# A helical minibinder against a metal-sulfur cluster assembly factor

The starting design was an 89-residue minibinder that laid its first two helices against a metal-sulfur cluster assembly factor from Verrucomicrobiota.

Target sequence: MIREEALWEALRRVVDPELGCNIVDLGLVYELECREDRVRVHMTTTNPGCPLEGVLVAGAQQALLSVPGVTEAEVIVVHDPPWHPGLVRPEGWSDLHARD

Starting binder: SRIVRIARKLVRIELEYVRNGIDDVSEYTVRQYIRLIRKVARRDKRAAREFVDKMIEVLRMLKRRVAAYGGGLADEFIRELEEIRRLAQ

Here is the predicted structure of the unmutated complex.
Amino acid sequence: MIREEALWEALRRVVDPELGCNIVDLGLVYELECREDRVRVHMTTTNPGCPLEGVLVAGAQQALLSVPGVTEAEVIVVHDPPWHPGLVRPEGWSDLHARD
Amino acid sequence: SRIVRIARKLVRIELEYVRNGIDDVSEYTVRQYIRLIRKVARRDKRAAREFVDKMIEVLRMLKRRVAAYGGGLADEFIRELEEIRRLAQ
């Protein structure tokens, strides 16, 4: 039995290398679906065409696969809607402000 | 400095999006930009003035297009930003 909160916790370990804040708190994860032992995530990047997109995708996939019960994890990058800083969650702003 | 780099990226993106018609910027988010720019002003006064000017441009566009920014809200934020600019001289 896969705990959805464990999936979110795992995704919070994935850090955007440019902003230094995790992808969940930055609002980069648009959708998380879990059916039985399979997980699918729709996420974006802060820049279209980001050369580090592959690193983020691989990191997100490995984080999801680390959750007990997950046997398959699919990470899909989307750019519609485009990411903008208004999507940053309160926790993400707290982290960004602490970057002093 | 790291805070200056973060602020530069976020302010640039916001200005680009509002210029292109993406104007769903909440009051909460504007307050986060202002807080960020205050921190920048403690490290790099010139960068802070630059970011103030860009955010004022954003707020002027929001004032024209978005009802929530009418009735003085945008003007209040602009006054806050102008104060940061004065103190960053």
């Amino acid at each position: 039995m896969i705990r959805e909160e464990a999936l979110w916790e795992a995704l919070r370990r994935v850090v955007d290398p440019e902003l230094g804040c995790n992808i969940v708190d930055l609002g980069l994860v648009y959708e998380l679906e879990c059916r039985e032992d399979r997980v699918r995530v729709h996420m974006t990047t802060t820049n279209p065409g980001c050369p580090l997109e592959g690193v983020l995708v691989a990191g997100a996939q490995q984080a999801l696969l680390s959750v007990p019960g997950v046997t398959e994890a699919e990470v899909i990058v989307v750019h519609d809607p485009p990411w903008h800083p208004g999507l940053v969650r309160p926790e993400g702003w707290s982290d960004l402000h602490a970057r002093d | 400095s790291r805070i200056v780099r973060i602020a530069r990226k976020l302010v640039r993106i916001e200005l680009e999006y509002v210029r292109n018609g993406i104007d769903d910027v909440s009051e909460y988010t504007v307050r986060q930009y202002i807080r960020l720019i205050r921190k920048v002003a403690r490290r790099d006064k010139r960068a802070a003035r630059e970011f103030v000017d860009k955010m004022i441009e954003v707020l002027r566009m929001l004032k024209r297009r978005v009802a929530a920014y009418g009735g003085g809200l945008a003007d209040e934020f602009i006054r806050e930003l102008e104060e940061i600019r004065r103190l960053a001289q």

Helix 1 ran past the target's Glu18, Leu19 and Thr46 and across its Pro82 to Pro85 stretch. Helix 2 met the target's Pro85, Pro90, Trp93 and His97.

All structures here were modelled, and every verdict on binding is a prediction from a computed interface score, not a measurement. Each variant was made from, and compared with, the best design so far, called the parent. Mutations always refer to the binder.

## Glu14Gln

Glu14, in helix 1, grazed the target's Pro85 and Gly86. Exchanging it for glutamine left the score essentially unchanged, and the parent stayed. Gln14 made the same faint contacts, suggesting that the negative charge was dispensable.

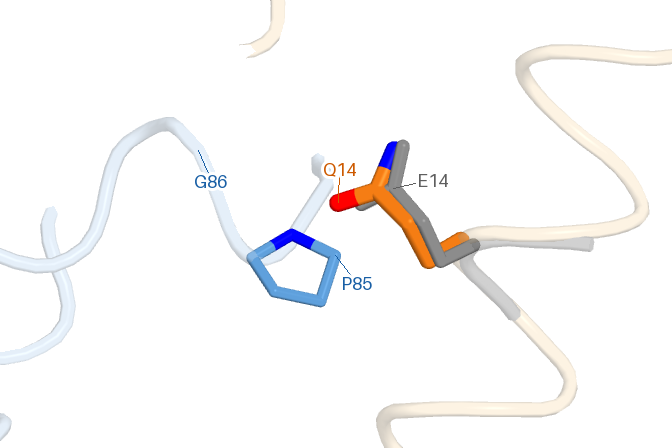
Glu14Gln beside target Pro85 and Gly86, with the old side chain gray, the new one orange and target residues blue. Dashes in these pictures mark polar contacts in a single prediction; the discussion ignores those that don't recur across predictions.

## Tyr33Gly

Tyr33, in helix 2, rested on target Pro85. The glycine variant was superior by the score and became the parent. Gly33 had no lasting target contact, but binder Thr29 now reached Pro85, Lys9 packed against target Thr46, and Arg2 hydrogen-bonded to the backbone of target Leu19. The bulky ring may have kept its neighbours from settling.

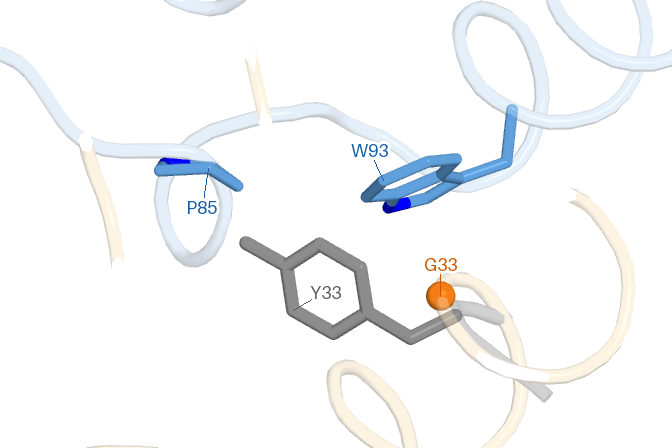
Tyr33Gly with target Pro85 and Trp93.

## Phe77Leu

Phe77 lay in helix 4, away from the interface. With leucine, also out of contact, the variant scored level with the parent and was not kept. Binder Arg2 lost its new hydrogen bond, so that bond probably mattered little.

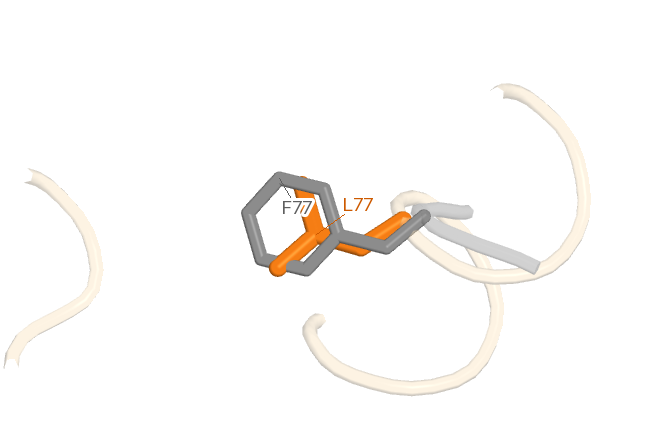
Phe77Leu, with no target residue near enough to draw.

## Lys9His and Arg35Leu

Lys9, in helix 1, formed a salt bridge with target Glu18, hydrogen-bonded to Thr46 and Asn47, and lay against Leu19. Arg35, in helix 2, leaned on target His97. By the score, the double mutant was inferior.

His9 kept the Thr46 bond but lost the salt bridge and the Asn47 bond, while Leu35 only brushed His97. Histidine, shorter and mostly neutral, is a poor substitute for lysine beside a carboxylate, though either mutation could have been responsible.

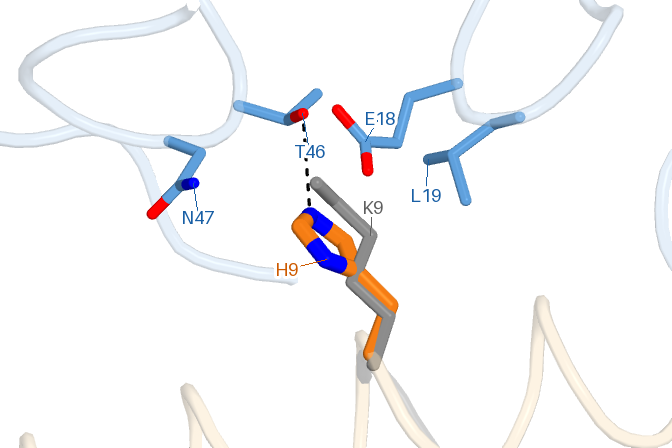
Lys9His with target Glu18, Leu19, Thr46 and Asn47.

## Ile3Asn and Glu14Ile

In helix 1, Ile3 skimmed target Leu96 and Asp100, and Glu14 now packed against target Pro85. This pair proved inferior to the parent by the score. Asn3 remained peripheral and Ile14 still met Pro85, so the contacts offered no explanation.

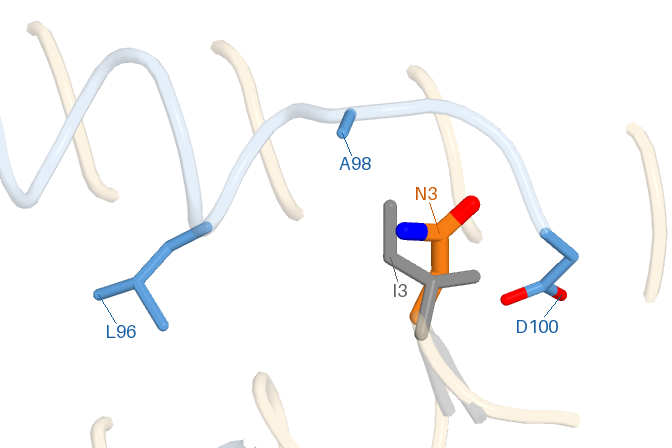
Ile3Asn with target Leu96, Ala98 and Asp100.

## Asp24Asn

Asp24, in the loop between the first two helices, lightly touched target His84. The score rated the asparagine variant inferior. That light touch persisted, but binder Tyr17 left target Pro82 and Trp83 and hydrogen-bonded to His84. Aspartate may have helped shape the loop and position the end of helix 1.

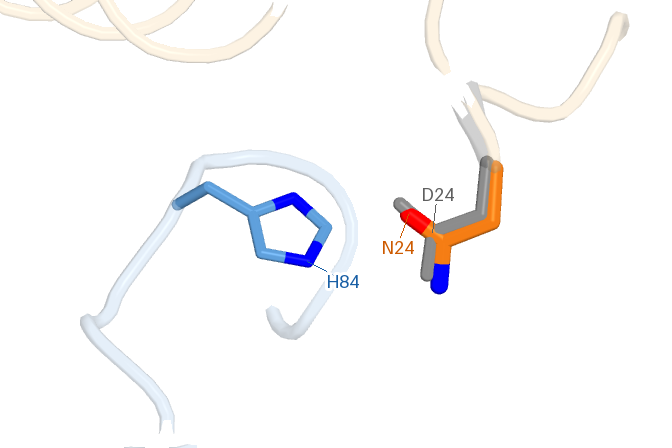
Asp24Asn beside target His84.

## Lys9Glu and Glu14Met

These mutations replaced the lysine paired with target Glu18 and the glutamate on target Pro85. The result was far inferior by the score. Met14 still lay on Pro85, but Glu9 lost the salt bridge and both hydrogen bonds, retaining only slight contact with target Leu19 and Asn47. Repulsion from Glu18 was a plausible cause, although the methionine may have contributed.

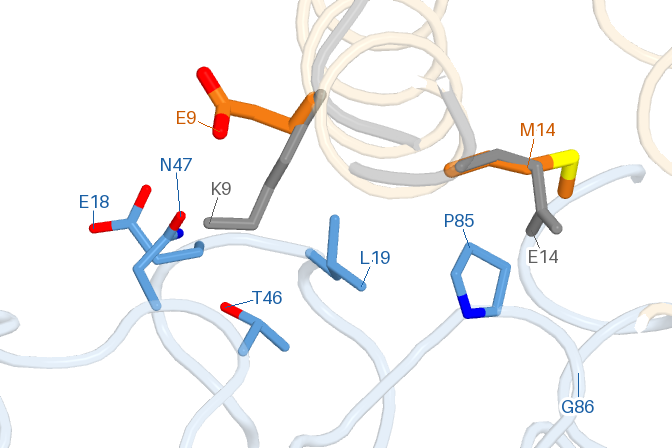
Lys9Glu and Glu14Met with target Glu18, Leu19, Thr46, Asn47, Pro85 and Gly86.

## Glu14Lys

Here the glutamate on target Pro85 was changed alone, reversing its charge. The variant scored as markedly inferior. Lys14 still packed on Pro85, while binder Tyr17 traded contact with target Trp83 for a hydrogen bond to His84. These small shifts did not explain so large a drop. Since glutamine had been tolerated, gaining a long, positive side chain seemed more harmful than losing the acid.

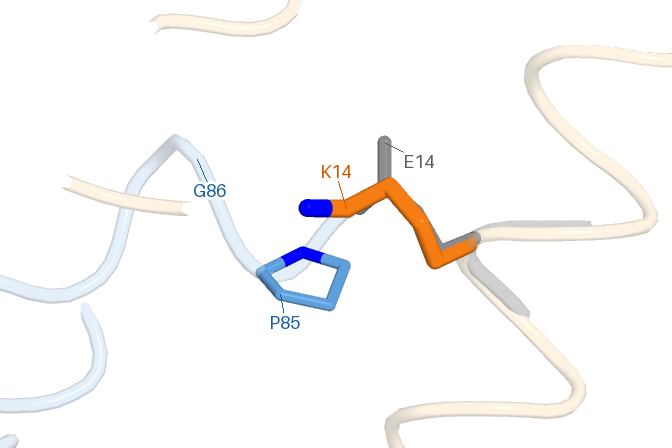
Glu14Lys with target Pro85 and Gly86.

## Glu14Gln and Gly33Leu

In the parent, Glu14 sat on target Pro85 and Gly33 made no stable contact with the target. Together, the mutations gave a design superior by the score, and it became the new parent.

Gln14 stayed on Pro85, Leu33 packed against target Trp93, and binder Tyr17 again exchanged Trp83 for the His84 bond. Leucine favors helices more than glycine and may have covered the indole without tyrosine's crowding. Glutamine's earlier neutral result pointed toward leucine as the cause, but leucine was never tested alone.

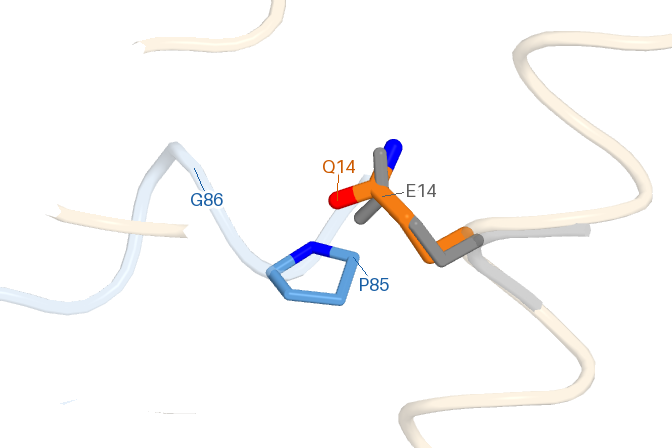
Glu14Gln with target Pro85 and Gly86.

## Ile3Val

Ile3 had only glancing contact with target Leu96 and Arg99. Shortening it to valine made no appreciable difference to the score, so the parent remained. Val3 grazed only Arg99, consistent with a minor position at the rim.

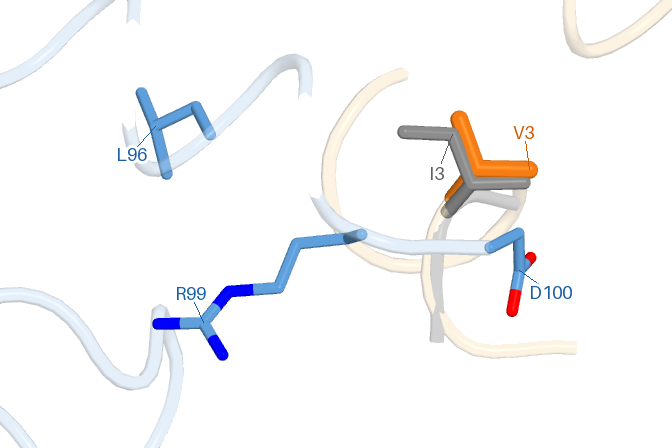
Ile3Val with target Leu96, Arg99 and Asp100.

## Gln32Asn

Gln32, in helix 2, lay against target Trp93 and hydrogen-bonded to His97. Asparagine was neither superior nor inferior by the score, and was not adopted. The shorter amide preserved both interactions, which probably explained the tie.

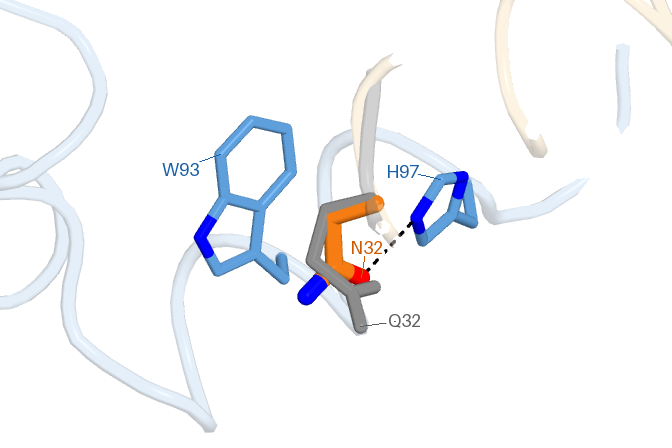
Gln32Asn with target Trp93 and His97.

## Tyr17Thr and Tyr28Lys

Tyr17, in helix 1, covered target Pro82 and His84 and hydrogen-bonded to the latter. Tyr28, in helix 2, met target Trp93. Replacing both gave a comparable score, leaving the parent in place.

Thr17 kept only the His84 packing, and Lys28 merely brushed target Pro90. Binder Ile22 took over contact with Pro82, perhaps compensating. Neither ring appeared essential.

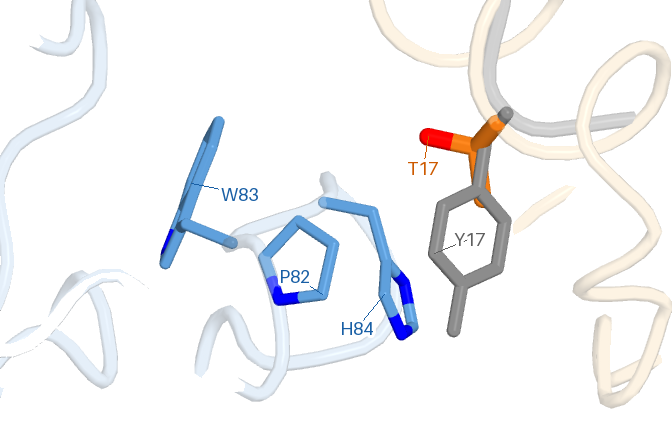
Tyr17Thr with target Pro82, Trp83 and His84.

## Arg35Lys

Arg35 rested on target His97. The lysine variant matched the parent by the score and was set aside. Lys35 made the same contact, so either long, basic side chain apparently served.

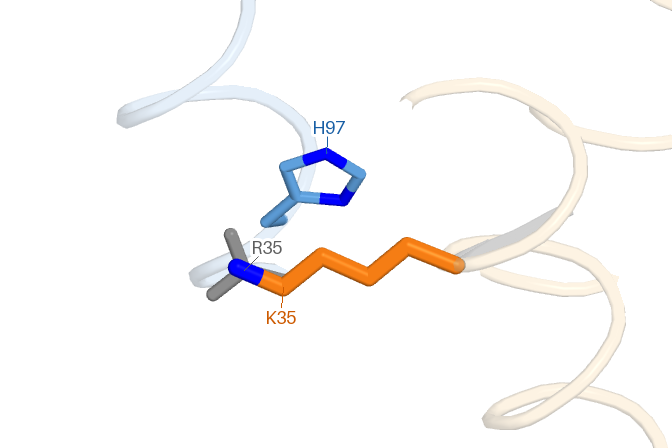
Arg35Lys beside target His97.

## Asp24Thr and Thr29Gln

Loop residue Asp24 grazed target His84, while Thr29, in helix 2, fitted against target Pro85 and Gly86. The combination came out inferior by the score.

Thr24 lost contact, and Gln29 held only Gly86. Binder Leu10 also left target Leu19, and Gln14 left Pro85. The longer glutamine may have disturbed a close fit, but replacing Asp24 alone had already been unfavorable.

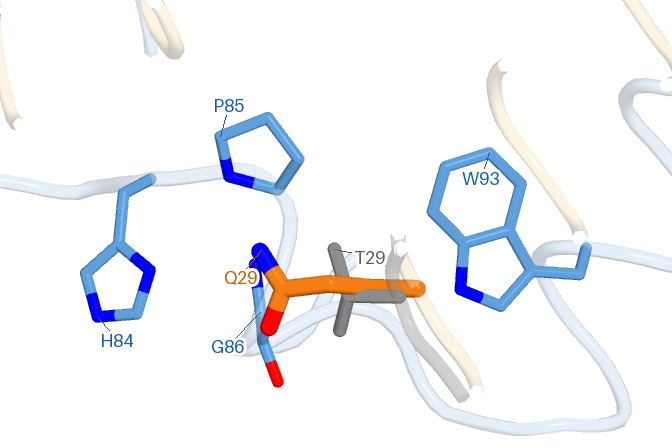
Thr29Gln with target His84, Pro85, Gly86 and Trp93.

## Leu10Asn and Leu36Val

Leu10, in helix 1, nestled among target Leu19, Trp83, Pro85 and Trp93. Leu36, in helix 2, contacted target Trp93 and His97. By the score this variant was greatly inferior, and the model could not place it reliably on the target.

No new contacts could therefore be read. A polar amide among nonpolar groups is costly, and valine has less reach than leucine, so either mutation might have undermined the hydrophobic centre.

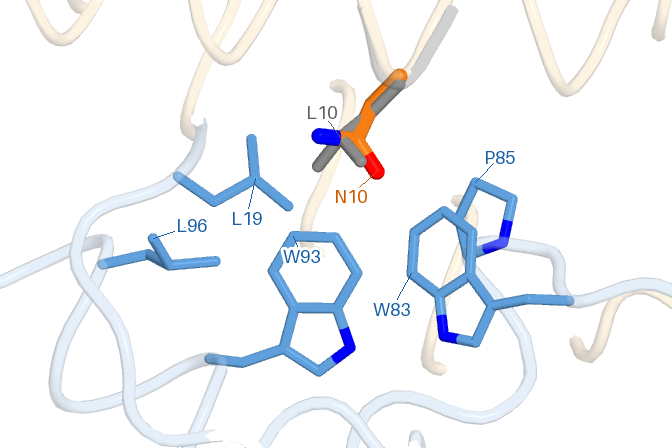
Leu10Asn with target Leu19, Trp83, Pro85, Trp93 and Leu96.

## Tyr28Phe

Tyr28 lay against target Trp93. Removing its hydroxyl left the score about even, and the parent was retained. Phe28 touched both Trp93 and target Pro90, suggesting that the hydroxyl added little.

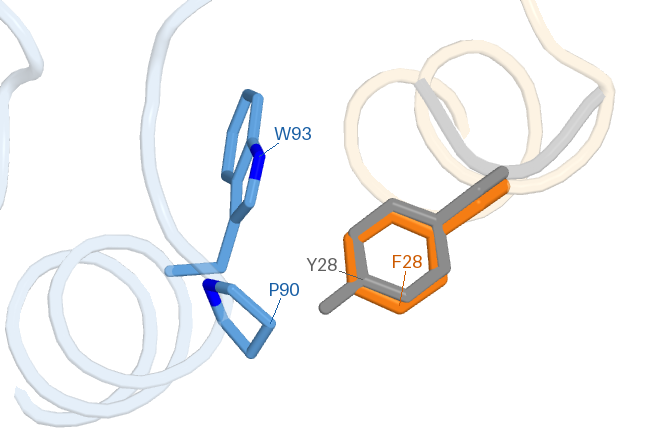
Tyr28Phe with target Pro90 and Trp93.

## The resulting design

The best design came from the Glu14Gln and Gly33Leu variant, and differed from the start only by Glu14Gln and Tyr33Leu. It was far superior to the start by the score, with a confidently predicted interface.

Final binder: SRIVRIARKLVRIQLEYVRNGIDDVSEYTVRQLIRLIRKVARRDKRAAREFVDKMIEVLRMLKRRVAAYGGGLADEFIRELEEIRRLAQ

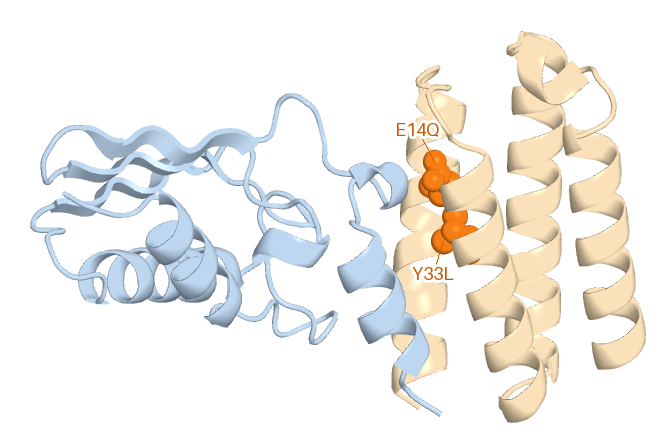
The whole final complex, with the target pale blue, the binder pale orange and side chains that differ from the start as orange spheres.

## What this target wants from a binder

The predictions favored a hydrophobic centre, with binder Leu10 among target Leu19, Trp83, Pro85 and Trp93, flanked by Ile6 and Ile13, and with Leu33 and Leu36 against Trp93. Beside it, they favored Lys9, which paired with target Glu18 and bonded to Thr46. Compact Thr29 suited target Pro85 and Gly86, and either amide at binder position 32 reached target His97.

The models also preferred aspartate at binder position 24 and glutamine or glutamate at 14, while positions 3, 17, 28, 35 and 77 tolerated some substitution. Single mutations argued against lysine at 14, asparagine at 24 and tyrosine at 33. Paired mutations suggested, less directly, avoiding the loss of positive charge at 9 and polar or shorter replacements for the central leucines.